# Reading a nanobody interface on a bacterial monooxygenase, one mutation at a time

The target is an antibiotic biosynthesis monooxygenase from Variovorax, possibly one domain of it. The binder is a nanobody, a single antibody domain that reaches its target mainly through three loops. The structures here are computed models, and the binding outcomes are likewise computational estimates drawn from predicted interfaces; nothing has been measured.

Target sequence: MIAVLGHIEVDPRAAERLRQLGMVLECATRAEPGCRHYAIGFDAQVAGRAWLSELWDDDGALQAHFETPHMKEFRACLAALPGLAVDATRYRVEAGEVLVRRGHRT

Starting design: EVQLVESGGGLVQPGGSLRLSCTASGMTDYASAMGWYRQAPGNQRELAATIASDGTTYYADSVKGRFTISRDKNTVYLQMNSLKPEDTAVYYCHLRTIGLYWPLDDYWGQGTQVTVSS

Modelled complex:
């Protein structure tokens, strides 16, 4: 499995635009083959900081993700955002263990 | 390799207009934004305006309503109207690219002087 952790930062004036772009990207990415988890969360204290939380079946799934039309479109919109910085790291993980789970009736 | 060719600077009276242009060559089809940063003597370089390949624009608050950025493929234009003495600066064409696997690259023109004085 491949985990990706990181952040995207933009000038606070662009934070709402980043949120809108992130919502579209999350929806499309969660439908991709080999995507186990994909979320863009926003920092509670630093305006314009978004946290990346991703889990993929393998490196091939992650590479295919970078080549999708929705990732190409996301990068095109992101390029103009003022103050843009991106920092993300890929981690190779063997397995995960559940530490805590709170369930709801489905 | 990427090259930026700028033009359009000069001397103008307050209230006047100038149009800057910049053409990028050697680009790939990756995501890009083009725009203009400016630097007055003793100051840090600051964003004036930027436009992405999808047409999304951003302006510094100090130029909103007076400057208009536009783009035709690899050429970016900055129409500067109602110029003020505080707009006096060297204006640098800027290109940002985001590669398929997320390399961020910044490219800068040599700069063109804009001087607004009576």
């Amino acid at each position: 499995m491949i985990a990706v952790l990181g952040h995207i930062e933009v000038d606070p004036r662009a934070a709402e635009r980043l949120r809108q772009l992130g919502m579209v990207l999350e929806c499309a990415t969660r439908a991709e083959p080999g995507c186990r988890h994909y979320a863009i969360g926003f920092d509670a204290q630093v305006a314009g900081r978004a946290w990346l939380s991703e889990l993929w079946d393998d490196d091939g799934a992650l590479q295919a993700h970078f080549e999708t039309p929705h990732m190409k479109e996301f990068r095109a919109c992101l390029a103009a955002l003022p103050g843009l910085a991106v920092d993300a790291t890929r981690y190779r993980v063997e397995a995960g263990e559940v530490l805590v789970r709170r369930g709801h009736r489905t | 390799e990427v090259q930026l060719v700028e033009s359009g600077g000069g001397l103008v009276q307050p209230g006047g207009s100038l149009r800057l242009s910049c053409t990028a060559s050697g680009m790939t089809d990756y995501a890009s934004a083009m725009g203009w940063y400016r630097q007055a003597p003793g100051n840090q370089r600051e964003l004036a305006a930027t436009i992405a390949s999808d047409g999304t624009t951003y302006y510094a608050d100090s130029v909103k309503g007076r400057f208009t950025i536009s783009r035709d493929k690899n050429t970016v234009y900055l129409q500067m109207n109602s110029l003020k003495p505080e707009d006096t600066a060297v204006y640098y064409c800027h290109l940002r690219t985001i590669g398929l696997y997320w390399p961020l690259d910044d490219y800068w023109g040599q700069g063109t002087q804009v001087t607004v004085s009576s």

Residues are numbered sequentially along each chain, not by an antibody scheme.

## How the starting design sits

The nanobody lies against a target helix that includes Phe74, Arg75, Ala76 and Ala79, and against the loop that follows it, from Ala80 to Leu84. Its first loop places Ala31 on target Arg75 and Ala76, and Ala33 on target Ala79 and Ala80. In the second loop, Thr50, Ala52 and Tyr58 gather around target Ala80, with Tyr58 reaching on to Leu81 and Pro82.

The third loop does the most varied work. The Arg96 side chain hydrogen-bonds to the backbone of target Leu84, Ile98 packs on the helix, Tyr101 hydrogen-bonds to target Glu67, and Trp102 covers a broad patch from Phe66 to Val86. This design is the first baseline.

## The second loop and the Ala80 corner

Q: What happens when two second-loop residues become more greasy or flexible, in the variant Ile51Met + Asp54Ile?

A: It ranks level with the baseline, which stays as it is. Binder Ile51 only grazes target Ala80, and Met51 finds no lasting contact. Asp54 makes light contact with target Ala76 and Cys77, while Ile54 packs on both more firmly. A plausible inference is that a small apolar gain at the rim is too minor to matter.

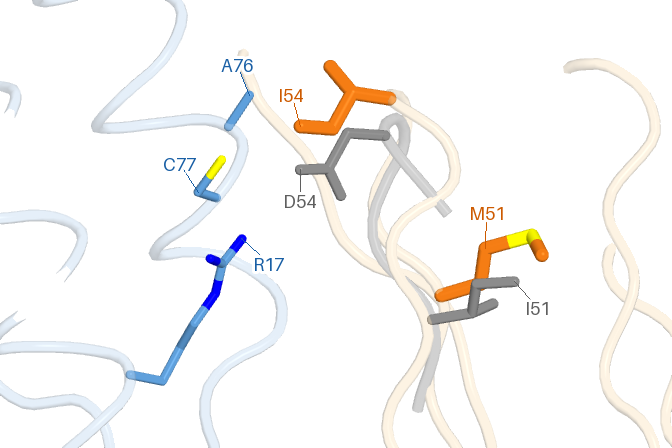
Ile51Met + Asp54Ile, with target Arg17, Ala76 and Cys77 in blue, the old side chains in gray and the new ones in orange. Only one of the repeated predictions is pictured each time, with dashes for its possible hydrogen bonds; only those that persist from model to model count as bonds in the text.

Q: How does the corner respond to Ala33Thr + Ser53Phe + Tyr58Phe + Tyr59His?

A: The variant is predicted to destabilize the complex severely, so the baseline stands. Ala33 had packed on target Ala79 and Ala80, and Tyr58 on Ala80, Leu81 and Pro82; Ser53 and Tyr59 contributed little. The model no longer settles on a trustworthy placement, so no new contacts can be read. Bulky Phe53 may crowd the surface, but four mutations arrive together and none can be singled out.

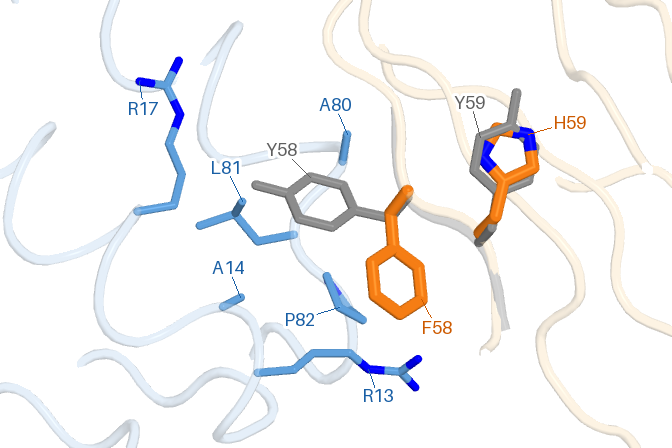
Tyr58Phe and Tyr59His laid onto the earlier design's pose, near target Arg13, Arg17, Ala80, Leu81 and Pro82.

Q: Can the interface take Ala33Phe + Ile51Gly + Ala52Leu + Leu100Lys, which changes side-chain size in the first two loops and adds a charge in the third?

A: It is expected to hurt binding badly, and none of the four is kept. In the baseline, Ala33 and Ala52 sit close to target Ala80, and Leu100 packs on target Glu67. Lys100 could in principle suit that acidic residue, yet the variant has no reliable modelled pose. Larger side chains at 33 and 52 probably leave too little room, though this is an inference from size alone.

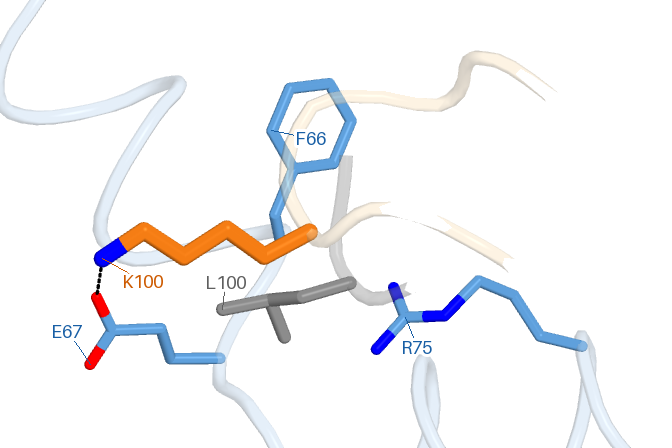
Leu100Lys beside target Phe66, Glu67 and Arg75.

## The third loop across the helix

Q: Does a larger aromatic ring help at the tip of the third loop, in Thr56Ile + Tyr101Trp?

A: The variant ranks lower than the baseline, which is retained. Trp101 still packs on target Gln63 and Phe66, but Tyr101's hydrogen bond to target Glu67 is gone, and neighbouring Trp102 loses its packing on Arg75. Position 56 stays peripheral, trading faint contact with Arg17 and Ala80 for faint contact with Arg17 alone. The extra bulk at 101 may disturb its neighbour, but the pairing leaves that open.

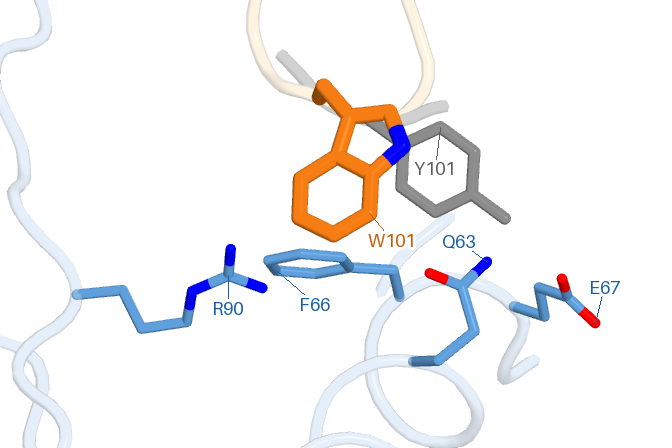
Tyr101Trp near target Gln63, Phe66, Glu67 and Arg90.

Q: What do Ala52Asn, in the second loop, and Ile98Met, in the third, do together?

A: They are predicted to diminish binding sharply, and the baseline is unchanged. Ala52 had packed on target Ala80, and Ile98 on Arg75, Leu78 and Ala79. No dependable pose replaces those contacts. Asn52 brings a polar group to an apolar spot, which is one likely problem; Met98 remains apolar, so its share of the loss is unclear.

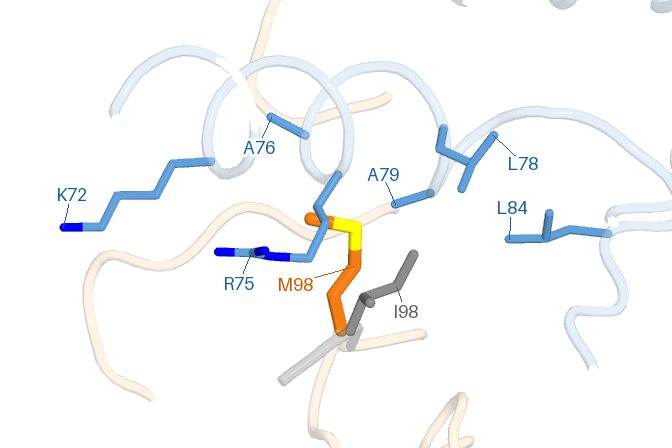
Ile98Met laid onto the earlier design's pose, near target Arg75, Leu78, Ala79 and Leu84.

Q: What if much of the third loop is trimmed at once, with Ile98Val + Leu100Pro + Tyr101Gly + Trp102Leu?

A: This variant is predicted to boost binding, and all four mutations are carried forward in a new baseline. Val98 packs on target Arg75 and Ala79, and its backbone now hydrogen-bonds to Arg75. Pro100 moves from Glu67 to Arg75. Gly101 gives up nearly everything Tyr101 held, while Leu102 keeps Met71, Phe74, Arg75 and Val86. Unchanged Leu104 gains packing on Ala85.

Smaller side chains may let the loop settle closer to the helix. The benefit belongs to the set, since no variant separates its members.

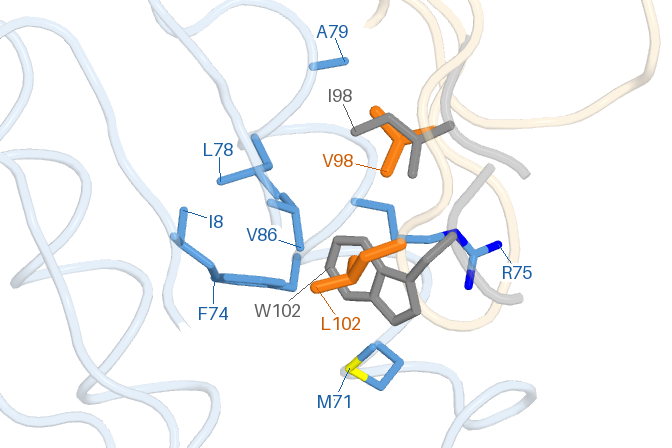
Ile98Val and Trp102Leu over target Met71, Phe74, Arg75, Ala79 and Val86.

## Loop residues away from the surface, and the strand edge

Q: Can Thr28Val + Thr97Ser matter, when neither threonine has a steady contact with the target?

A: The pair is predicted to stabilize the complex, and both mutations join the baseline. Val28 and Ser97 do not touch the target steadily either. The gains appear next door: binder Asp29 forms a salt bridge with target Arg75, and Tyr30 packs on Ala76. The mutations may act indirectly by shifting the first loop, but the contacts do not show how, or which mutation matters.

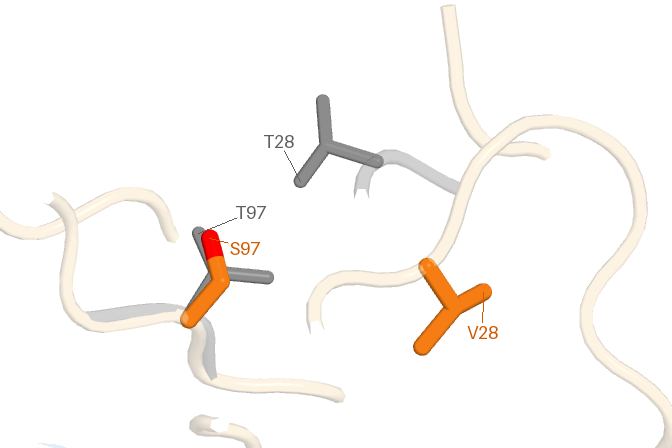
Thr28Val and Thr97Ser, with the old binder laid onto the new pose and no target residue close enough to draw.

Q: How does the edge near target Leu84 respond to Arg96Gln + Leu104Val?

A: The variant ranks far lower, so Arg96 and Leu104 remain. Gln96 packs on Leu84, but its side chain now hydrogen-bonds to the backbone of Ala79 instead of Leu84. Val104 packs on Leu84 and adds Val86, and the nanobody's Leu47 picks up Pro82. Against those gains, the Asp29 salt bridge, the Tyr30 packing and the Val98 backbone hydrogen bond all disappear. Gln96 is shorter and uncharged, which may be why the anchoring changes.

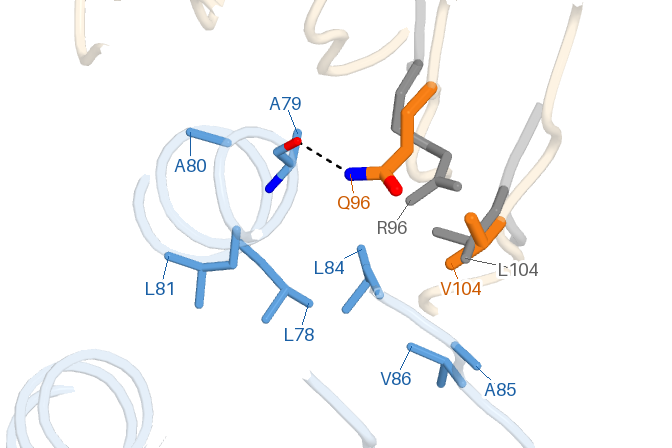
Arg96Gln + Leu104Val near target Ala79, Leu81, Leu84, Ala85 and Val86.

## Small residues and a tyrosine around the helix end

Q: Are a methyl group and an aromatic ring dispensable, in Ala31Gly + Tyr58Ile?

A: The prediction is a large loss of binding, and neither mutation is adopted. Gly31 only brushes target Arg75, Ala76 and Ala79, where Ala31 had packed on the first two. Ile58 still packs on Ala80, Leu81 and Pro82, so the contact list alone does not explain the size of the drop. Losing the ring and hydroxyl of Tyr58 may cost something that list does not capture.

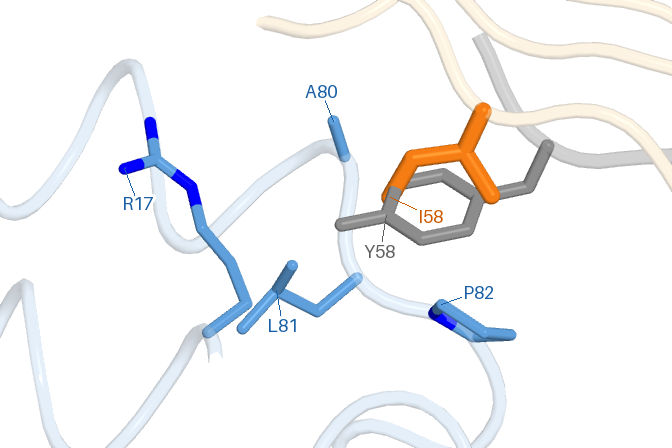
Tyr58Ile near target Arg17, Ala80, Leu81 and Pro82.

Q: What follows from Ser32Tyr + Ser53Tyr + Asp54Ser + Tyr58Lys, which adds two aromatics and removes another?

A: It is expected to hurt binding severely, leaving the baseline in place. Ser32 and Asp54 had made only light contact with the target and Ser53 no steady one, whereas Tyr58 packed on Ala80, Leu81 and Pro82. The new arrangement cannot be modelled with confidence. A charged Lys58 is a poor match for that mostly apolar patch, though the added tyrosines could be equally to blame.

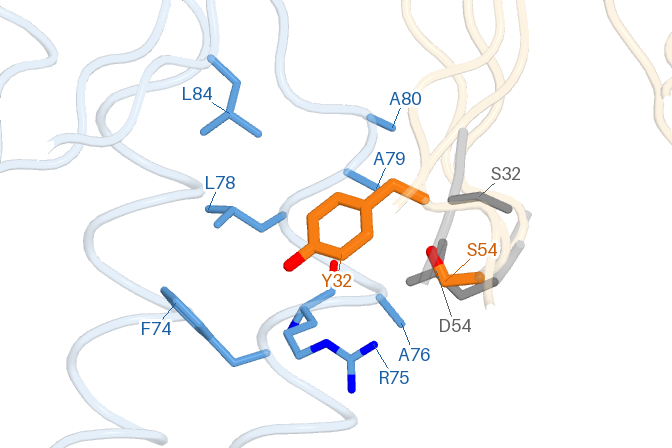
Ser32Tyr and Asp54Ser laid onto the earlier design's pose, near target Arg75, Ala76, Ala79 and Ala80.

Q: How do Ala31Gly and Leu104Val fare as a pair?

A: They rank below the baseline, a clear loss but not a collapse. Gly31 again has only faint contact with Arg75, Ala76 and Ala79. Val104 keeps Leu84 and adds Val86, and Arg96 gains packing on Ala79 and a side-chain hydrogen bond to the backbone of Leu81. These extra contacts do not rescue the variant. The missing methyl group at 31 may weaken packing on the helix, but Val104 could also contribute.

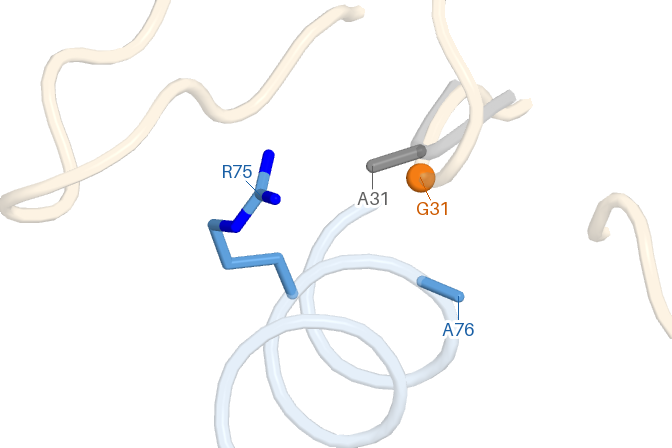
Ala31Gly beside target Arg75 and Ala76.

## Arg96 and its companions

Q: What does Arg96Gln do alongside Ser53Ala, a mutation at a position with no steady target contact?

A: The pair is predicted to destabilize the complex strongly, and the baseline holds. Arg96's side chain had hydrogen-bonded to the backbone of target Leu84; here neither new residue has a trustworthy modelled position. With Ser53 so uninvolved, the shorter, neutral Gln96 is the likelier source of trouble, although the pair does not prove it.

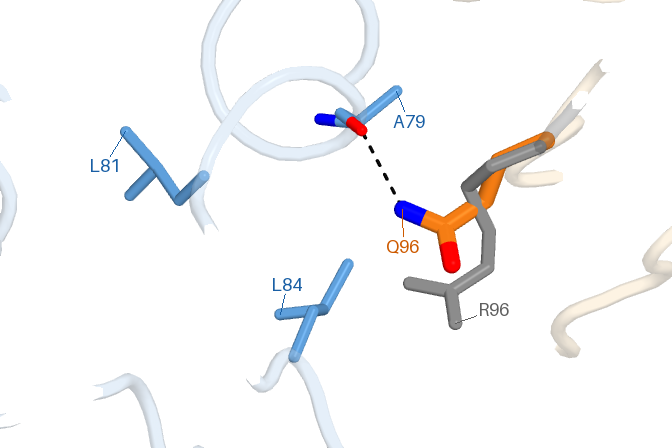
Arg96Gln near target Ala79, Leu81 and Leu84.

Q: And Arg96Gln with Ala31Gly?

A: Binding is again predicted to fall steeply, and both original residues stay. The baseline has Ala31 packed on target Arg75 and Ala76, and Arg96 bonded to Leu84's backbone. No reliable pose shows what replaces them. Gly31 ranks less poorly beside Val104 than it does here, which hints that losing arginine's length and charge is costly.

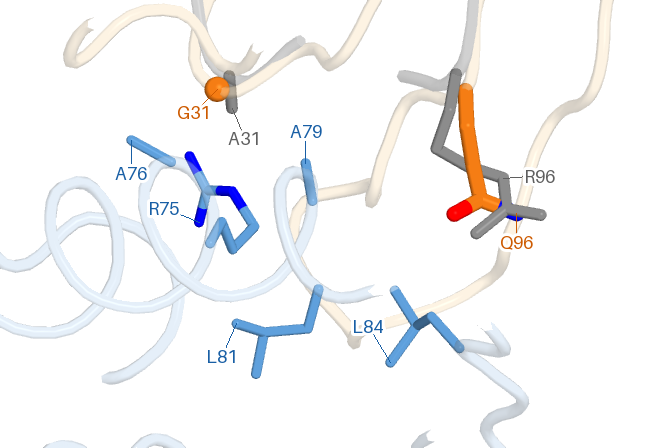
Ala31Gly + Arg96Gln near target Arg75, Ala76, Ala79, Leu81 and Leu84.

Q: Can tyrosine stand in for the arginine, in Tyr30Ile + Ser32Arg + Ala52Glu + Arg96Tyr?

A: The variant ranks far below the baseline, so none of the four is retained. Tyr30 had packed on target Ala76, Ala52 lightly touched Ala76 and Ala80, and Arg96 held the Leu84 backbone. The model offers no secure replacement contacts. Tyr96 lacks arginine's positive charge, and Glu52 puts a negative charge by small apolar residues; either may contribute.

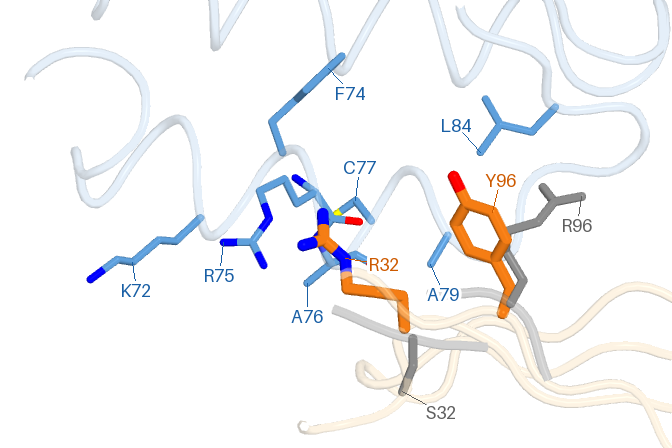
Ser32Arg and Arg96Tyr laid onto the earlier design's pose, near target Arg75, Ala76, Ala79 and Leu84.

Q: What about Thr56Gln + Arg96Val + Val98Gln + Gly99Tyr, which swaps polar and apolar character along the third loop?

A: It is predicted to cut binding drastically, and the baseline is untouched. Val98 had packed on Arg75 and Ala79 while its backbone bonded to Arg75, and Arg96 had held Leu84. Neither arrangement is confidently reproduced. Val96 cannot form arginine's side-chain hydrogen bond, a probable cost, but polar Gln98 and bulky Tyr99 cloud the picture.

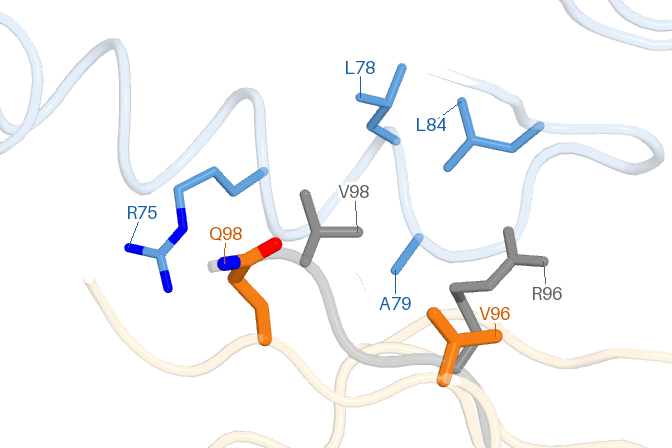
Arg96Val and Val98Gln laid onto the earlier design's pose, near target Arg75, Leu78, Ala79 and Leu84.

## The outer contacts, Tyr58 and Tyr30

Q: How does Tyr58Ile behave when its partner is Leu104Val?

A: The variant is expected to hurt binding, though less than the steepest losses, and the baseline remains. Ile58 holds Ala80 and Leu81 but lets go of Pro82. Val104 packs on Leu84 and Val86, while Arg96 gains Ala79 and a side-chain hydrogen bond to Leu81's backbone. The smaller, non-aromatic Ile58 may cover the loop less well, but Val104 is present too.

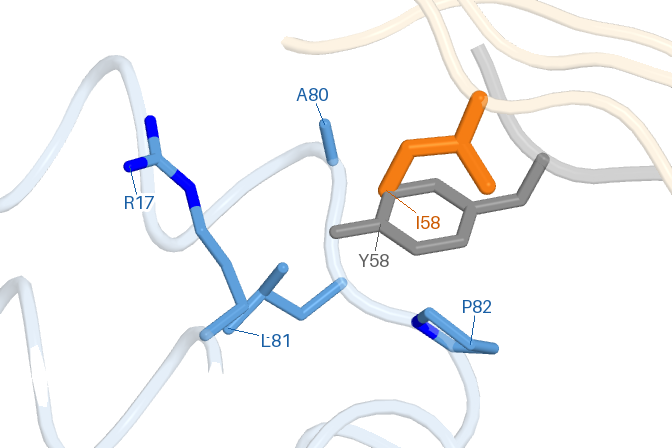
Tyr58Ile near target Arg17, Ala80, Leu81 and Pro82.

Q: Does an acidic residue near target Arg75 help, in Tyr30Glu + Arg96Gln?

A: The pair is predicted to diminish binding greatly, and neither mutation is kept. Glu30 makes no steady target contact, whereas Tyr30 had packed on Ala76. Gln96's side chain bonds to the backbone of Ala79 rather than Leu84. The added negative charge finds no visible partner, and the arginine is lost as well, so the damage cannot be divided between them.

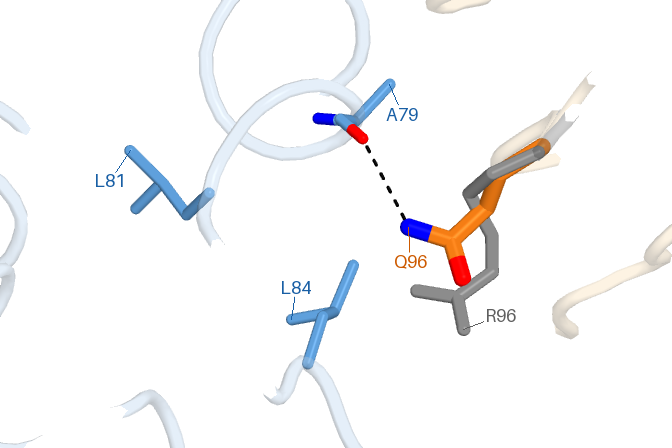
Arg96Gln near target Ala79, Leu81 and Leu84.

## The leading design

The best-ranked design carries Thr28Val + Thr97Ser + Ile98Val + Leu100Pro + Tyr101Gly + Trp102Leu. It is predicted to bind far better than the start, with moderate confidence in the modelled interface.

Final design: EVQLVESGGGLVQPGGSLRLSCTASGMVDYASAMGWYRQAPGNQRELAATIASDGTTYYADSVKGRFTISRDKNTVYLQMNSLKPEDTAVYYCHLRSVGPGLPLDDYWGQGTQVTVSS

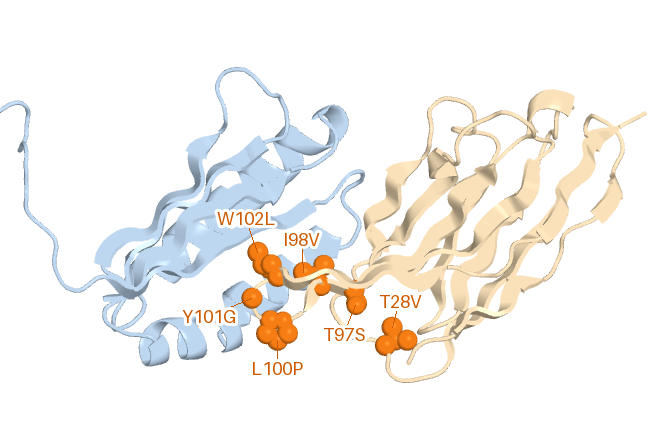
The whole final complex, with the target in pale blue, the binder in pale orange and the side chains changed from the start as orange spheres.

## What this target wants from a binder

The predictions favor a close, mostly apolar fit over the helix end, held by a few polar anchors. Arg96 is the most consistent: glutamine, tyrosine and valine there all accompany large predicted losses, though never alone. A long, positively charged side chain that reaches Leu84's backbone looks worth keeping. Asp29, with its salt bridge to target Arg75, is the other charged anchor.

Positions 31, 33 and 52 favor alanine. Glycine at 31 appears only in weaker variants, as do larger or more polar residues at 33 and 52. Tyrosine suits position 58 over Ala80, Leu81 and Pro82, and position 30 on Ala76; every replacement tried at either ranks lower, always with companions.

In the third loop, the predictions favor compact residues: Val98, Pro100, Gly101 and Leu102, credited as a group. Leu104 looks better than valine, even though valine gains a contact. The choices to avoid are bulk beside the target's alanines, polar or charged groups facing its apolar patches, and any trade of Arg96. Contact lists deserve caution too, since several variants gain contacts and still rank lower.